User: The target is a GAF domain-containing protein from Actinomycetes.

Target sequence: MTPNGARVRSGQQGQSGQGGETALDAVDWASIHHTIEEEVGVVLFTVLRFTQGGEVMERIYSSHADEYPVGGTKQVATQVSPDWVAACRDSGEPFLGATPADLDRIFDDASTIKALGCGSILNVPIPGPDGAPLATVNMCAPEGTYTPTAQERAVQIIDTGVESAKQQGASA

Starting nanobody, numbered sequentially like the target: EVQLVESGGGQVETGGSLRLSCQASGSTSNIGIMAWFRQRPGKEREFVATIIKKGNYTTYGSSVKGRFTISRDNAKSTVYLQMNSLKPEDTAVYYCYAVRRGSVSWGQGTQVTVSS

Backbone model:
Amino acid sequence: MTPNGARVRSGQQGQSGQGGETALDAVDWASIHHTIEEEVGVVLFTVLRFTQGGEVMERIYSSHADEYPVGGTKQVATQVSPDWVAACRDSGEPFLGATPADLDRIFDDASTIKALGCGSILNVPIPGPDGAPLATVNMCAPEGTYTPTAQERAVQIIDTGVESAKQQGASA
Amino acid sequence: EVQLVESGGGQVETGGSLRLSCQASGSTSNIGIMAWFRQRPGKEREFVATIIKKGNYTTYGSSVKGRFTISRDNAKSTVYLQMNSLKPEDTAVYYCYAVRRGSVSWGQGTQVTVSS
């Protein structure tokens, strides 16, 4: 028989799943970045997490700290295009800006990106425990780098690296 | 660190051909992306062609597709741009570009002048 009539089921959520920030902090972003460099190709590699209910993005990893420092923020409503938001924040789908004209339309910092010789950007959202995106991995390279095969490979590399961090922290 | 030196520029008549070369030196292992850009008079620098080491995949700007061919010789750490059917609009400084471990290197540029 049940020893007491009350079961406490609250509070376990708070101990095991505290914030996407903790899960993202366990990821070895440098390892993912360097694998992308070797197998896919990238110039600028950043990771931005969503904060403030998805209204703000904060950079948590950067290959180019002088231009794109960790801790820098972007306002989602004004600094990326609505179709980027629909894919990366709302749907959790990878998003490609395939040409310099696409970059000009989508990103307010397109001129900085183009000054690195980049003409395309691939954004890969990272799902949280409920499926809602917690972050994006953002990869900039010359036009033509991110073919469909390259996009699939990049997603696979990122998913593997994120999953590895979950297994290392599975005691929660 | 990668240093890039372009050669093969010069003057040519409309319809002519030139072959540009760019030799990489220094730390040339693991150059994953090589490309050519150009800057036409009064314009911003623009993409011409890219070659990606993995798969030797090539991509071309729309204004040069079908006329220009990018290739690389890994043994010589060299990228080439074969430019055929040249037009006056192709007059520009052509820049070599390489990416090694995310680090971008630019050449100094070589002038191509296409006379009518």

Expert: All structures here are computed, so every effect on binding is a prediction rather than a measurement.

User: The first trial is I33Y/R101N. In the nanobody, CDR1 Ile33 rests on target Gly41 and Pro142, and CDR3 Arg101 grazes target Glu37. What happens?

Expert: It is predicted to bind far worse than the start, which remains the reference. No reliable pose emerges. Tyrosine may be too bulky here, but either mutation could be responsible.

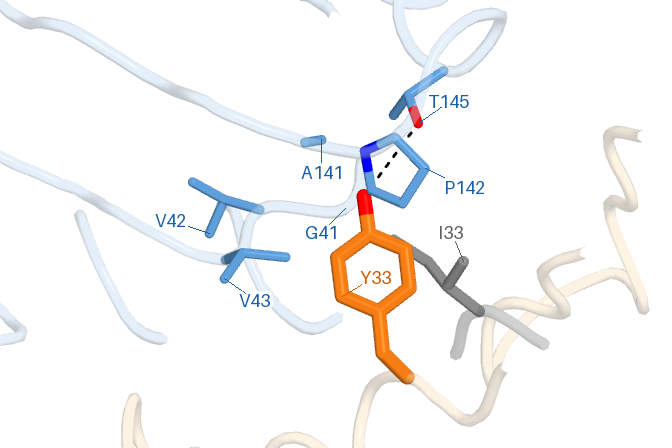
I33Y near target Gly41 and Pro142, with the old side chain gray, the new one orange and target residues blue. Throughout, dashed lines are the polar contacts of just the one model drawn; some don't hold up in repeat predictions, and the text doesn't count them.

User: And T59S/G102L? CDR2 Thr59 sits against target Gly144, and the backbone of CDR3 Gly102 hydrogen-bonds to target Glu37.

Expert: Computed binding goes down sharply, and the binder's placement is uncertain. Leucine could crowd a polar spot, though Thr59's lost methyl may also matter.

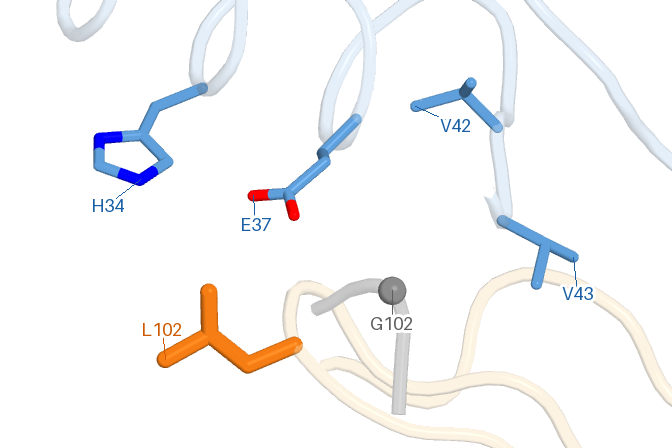
G102L laid onto the earlier design's pose, near target Glu37 and Val43.

User: What about I52M/V99I? CDR2 Ile52 touches target Thr145, and CDR3 Val99 touches target Val43.

Expert: Predicted binding is greatly reduced, with no dependable pose. Both replacements stay hydrophobic, so shape may matter at one or both sites.

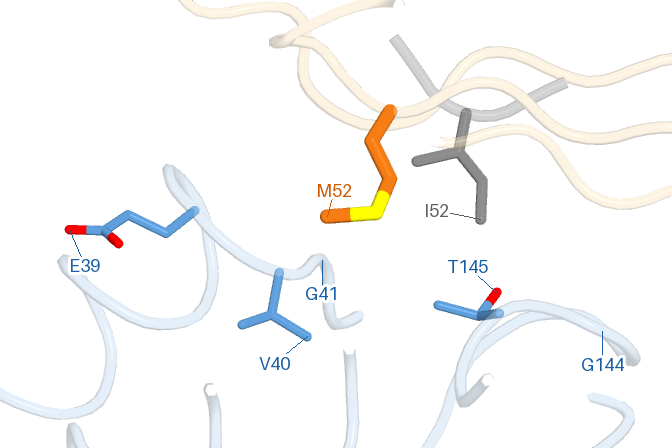
I52M near target Val40 and Thr145.

User: I33D/I52N puts polar groups where the isoleucines meet target Gly41, Pro142 and Thr145. How does it fare?

Expert: The pair is predicted to be strongly deleterious, and the docking is unresolved. Burying polar groups without partners is costly, which may be the problem.

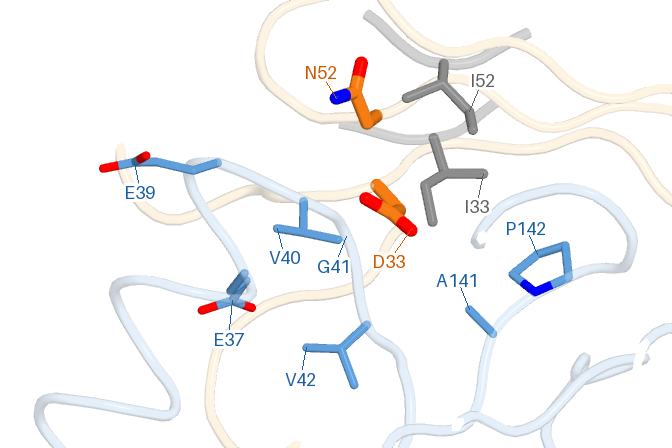
I33D/I52N near target Val40, Gly41 and Pro142.

User: And I33N alone, at that contact with target Gly41 and Pro142?

Expert: It is expected to be a much weaker binder, again without a trustworthy pose. This isolates position 33 and suggests that the patch needs a nonpolar partner.

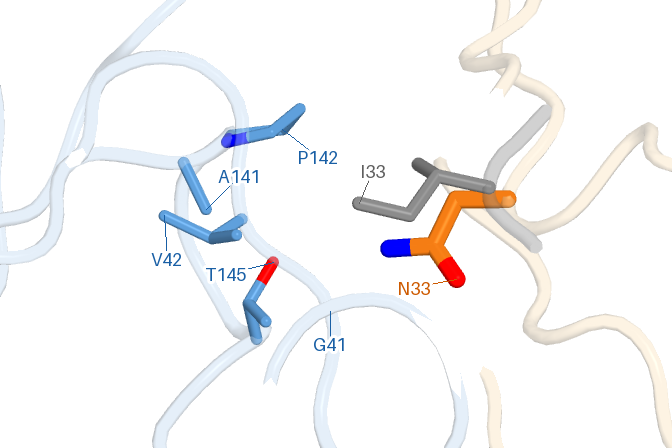
I33N overlaid on the earlier design's pose, beside target Gly41 and Pro142.

User: What does G102P do, given Gly102's backbone hydrogen bond to target Glu37?

Expert: It is predicted to bind worse, and its position on the target is unclear. Proline has no backbone NH to donate and restricts the loop, either of which could explain this.

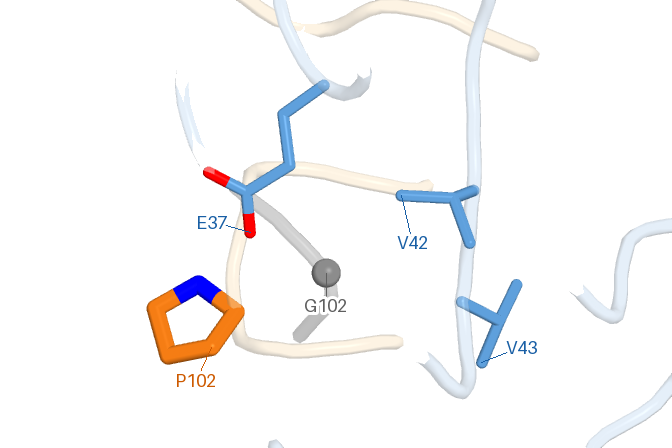
G102P placed on the earlier design's pose, near target Glu37 and Val43.

User: Next is R101H, where arginine only brushes target Glu37.

Expert: Predicted binding is improved, and this becomes the reference. His101 touches Glu37 just as lightly, so its contacts don't explain the gain.

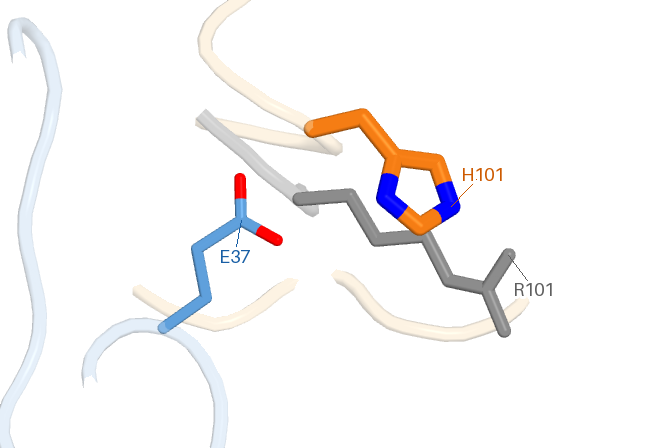
R101H beside target Glu37.

User: What about K54A/G102S? CDR2 Lys54 lies against target Glu39, and Gly102's backbone now hydrogen-bonds to target His64.

Expert: The pair is predicted to be beneficial and joins His101 in the reference. Ala54 still touches Glu39. Ser102 hydrogen-bonds to target His33, Glu37 and the Val43 backbone, while its own backbone bonds to Glu37 and His64. A small hydroxyl seems suited to this polar site, although the mutations' effects can't be separated.

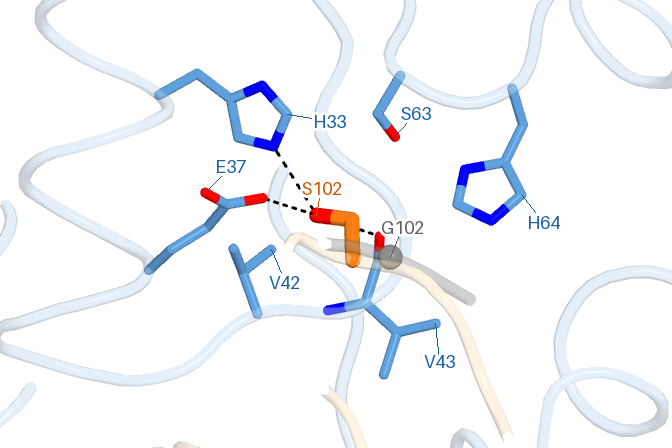
G102S among target His33, Glu37, Val43 and His64.

User: And A54K/H101S? Ala54 contacts target Glu39, and His101 skims target Glu37.

Expert: Computed binding drops steeply. Lys54 reaches target Glu38 as well as Glu39, and Ser101 still only skims Glu37. The contacts don't account for the loss, but both mutations undo parts of earlier gains.

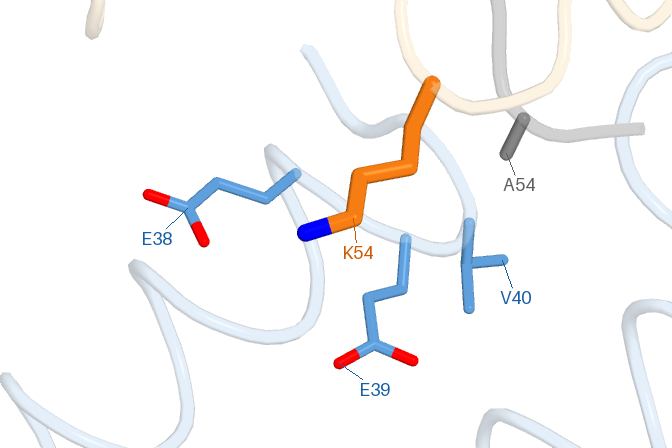
A54K near target Glu38, Glu39 and Val40.

User: How about Y57N/S102Y? CDR2 Tyr57 leans on target Thr147, and Ser102 bonds to target His33, Glu37, Val43 and His64.

Expert: It is expected to be a weaker binder. Asn57 makes no lasting contact. Tyr102 lies against target His33, Glu37 and Ser63, keeping only the backbone bond to His64, while the binder's His101 gains a backbone bond to Glu37. That probably fails to replace the serine's bonds and Tyr57's packing.

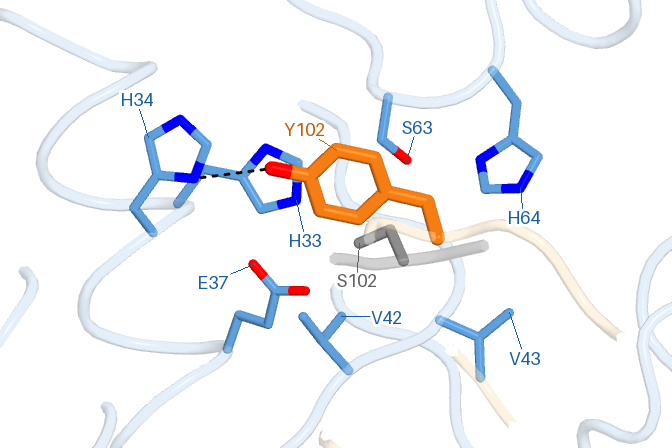
S102Y near target His33, Glu37, Ser63 and His64.

User: What of I52L/H101R? Ile52 packs against target Thr145, and His101 is at the edge of target Glu37.

Expert: It is predicted to bind much worse, though Leu52 and Arg101 keep the same partners. Restoring arginine reverses an earlier gain and plausibly contributes; leucine's different branching might too.

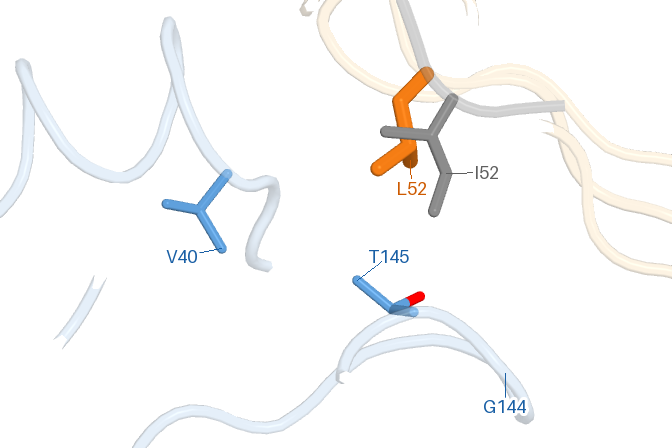
I52L near target Val40, Gly144 and Thr145.

User: M34W/S103V changes a CDR1 and a CDR3 residue, neither in steady contact with the target. What is the result?

Expert: Computed binding goes up, and both mutations enter the reference. Neither new residue makes a persistent target contact. Any benefit may be indirect, perhaps through support for the neighboring binding residues.

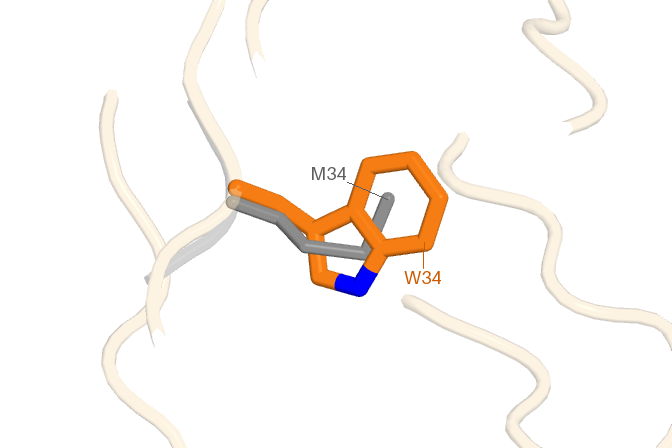
M34W, with no target residue close enough to be drawn.

User: And I33W/S102K? Ile33 covers target Gly41 and Pro142, while Ser102 keeps its hydrogen bonds and also packs against target Val43.

Expert: Predicted binding is greatly reduced, and no convincing pose forms. Both replacements are much larger, so crowding at either site is plausible, even with target Glu37 near the lysine.

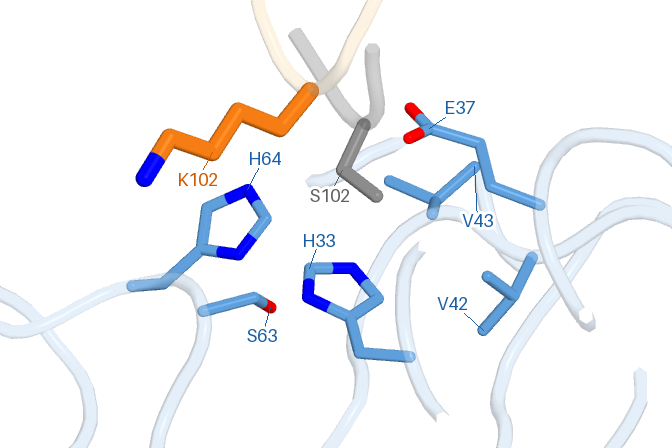
S102K near target His33, Glu37, Val43 and His64.

User: What does V99P do where Val99 meets target Val43?

Expert: It is predicted to be strongly deleterious, leaving the binding arrangement uncertain. Proline probably distorts the CDR3 backbone and disturbs the valine-to-valine fit.

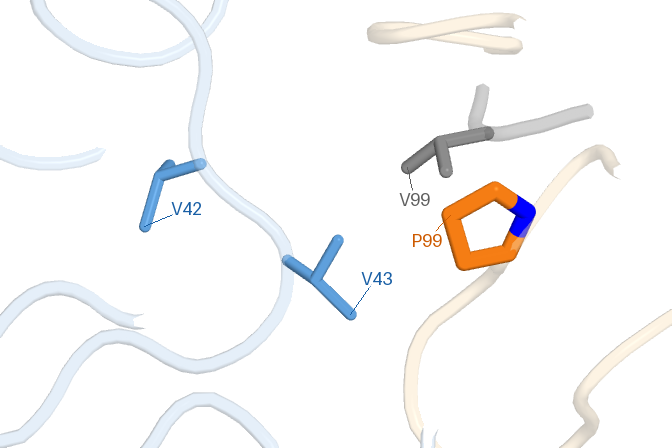
V99P near target Val42 and Val43.

User: Consider I33F/Y57D. Ile33 touches target Gly41 and Pro142; Tyr57 rests on target Thr147 and now hydrogen-bonds to the target Thr145 backbone.

Expert: It is expected to be a far weaker binder. Phe33 adds contacts with target Val42 and Val43, but Asp57 has no steady partner. Elsewhere, binder Ile52 shifts from target Thr145 to Val40, binder Ala54 loses Val40, and binder Phe37 gains target Pro142. The larger ring may displace CDR2, or losing Tyr57 may loosen it.

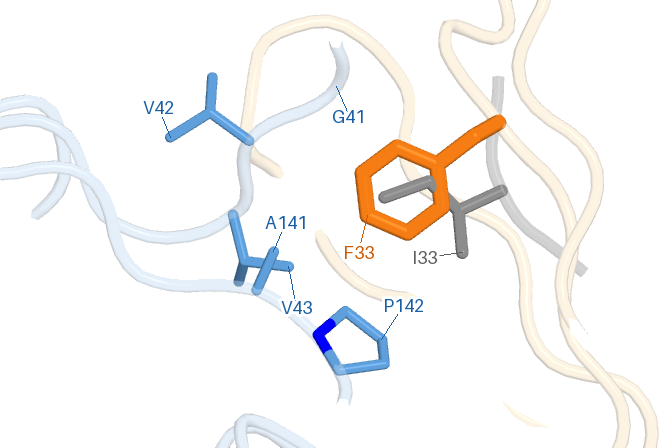
I33F near target Gly41, Val42, Val43 and Pro142.

User: And V99T, at the contact with target Val43?

Expert: It is predicted to bind worse, although Thr99 still touches Val43. Threonine has nearly valine's shape, so the likely cost is a hydroxyl replacing a methyl beside a hydrophobic partner.

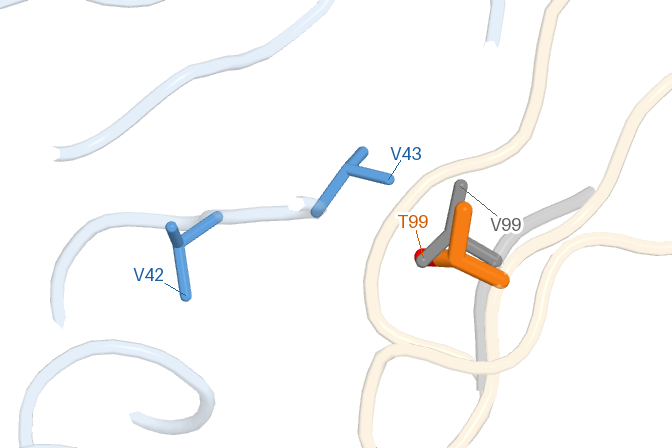
V99T beside target Val42 and Val43.

User: What about T59Y/Y97F? Thr59 touches target Gly144 and bonds to its backbone. CDR3 Tyr97 contacts target Leu116, Gly117 and Pro142, and bonds to the Leu116 backbone.

Expert: Predicted binding is essentially unchanged, so the reference stays. Both hydrogen bonds disappear, and Phe97 touches only Gly117 and Pro142. However, Tyr59 packs against target Glu143 and Gly144, and binder Tyr57 gains a bond to the Gly144 backbone. Gains and losses may cancel.

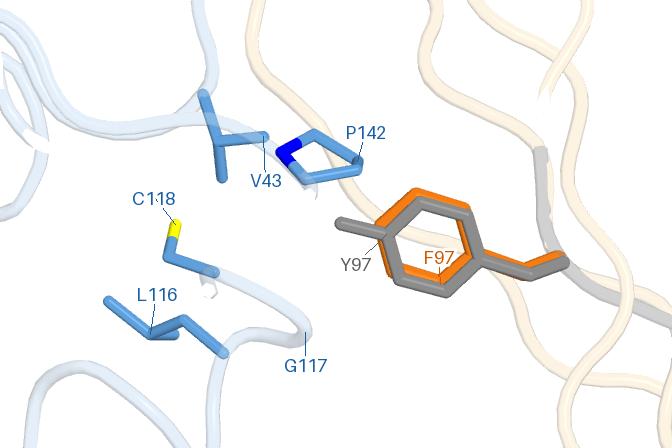
Y97F near target Leu116, Gly117 and Pro142.

User: Which design is best overall?

Expert: The one carrying M34W/K54A/R101H/G102S/S103V. It has a confidently modeled interface and is predicted to bind far better than the start.

Its sequence: EVQLVESGGGQVETGGSLRLSCQASGSTSNIGIWAWFRQRPGKEREFVATIIKAGNYTTYGSSVKGRFTISRDNAKSTVYLQMNSLKPEDTAVYYCYAVRHSVVSWGQGTQVTVSS

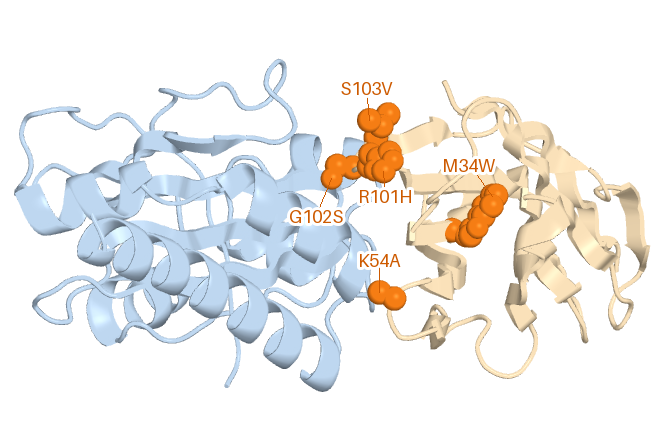
The final complex, with the target pale blue, the binder pale orange and side chains that differ from the start as orange spheres.

User: What does this target want from a binder?

Expert: The predictions favor compact hydrophobic side chains at the center: binder Ile33 against target Gly41 and Pro142, and binder Val99 against target Val43. Binder Ile52 on target Thr145 and Tyr57 along target Thr145 and Thr147 also look worth keeping, though they change only in paired trials.

At binder position 102, they favor a small hydrogen-bonding residue, serine, facing target His33, Glu37, His64 and the Val43 backbone. Histidine is preferred to arginine at 101. Ala54, Trp34 and Val103 come from improved pairs, with their individual roles unknown.

Binder Phe37, Tyr97 and Trp106 supply aromatic packing on target Gly117, Phe47 meets target Glu143, and Val104 adds to the contact with target Val43. Of these, only Tyr97 is tested, and its hydroxyl appears dispensable when position 59 is tyrosine.

The predictions argue against polar residues at 33 or 99 and proline at 99 or 102. Less certainly, they disfavor bulky residues at 33 or 102 and short polar ones at 57.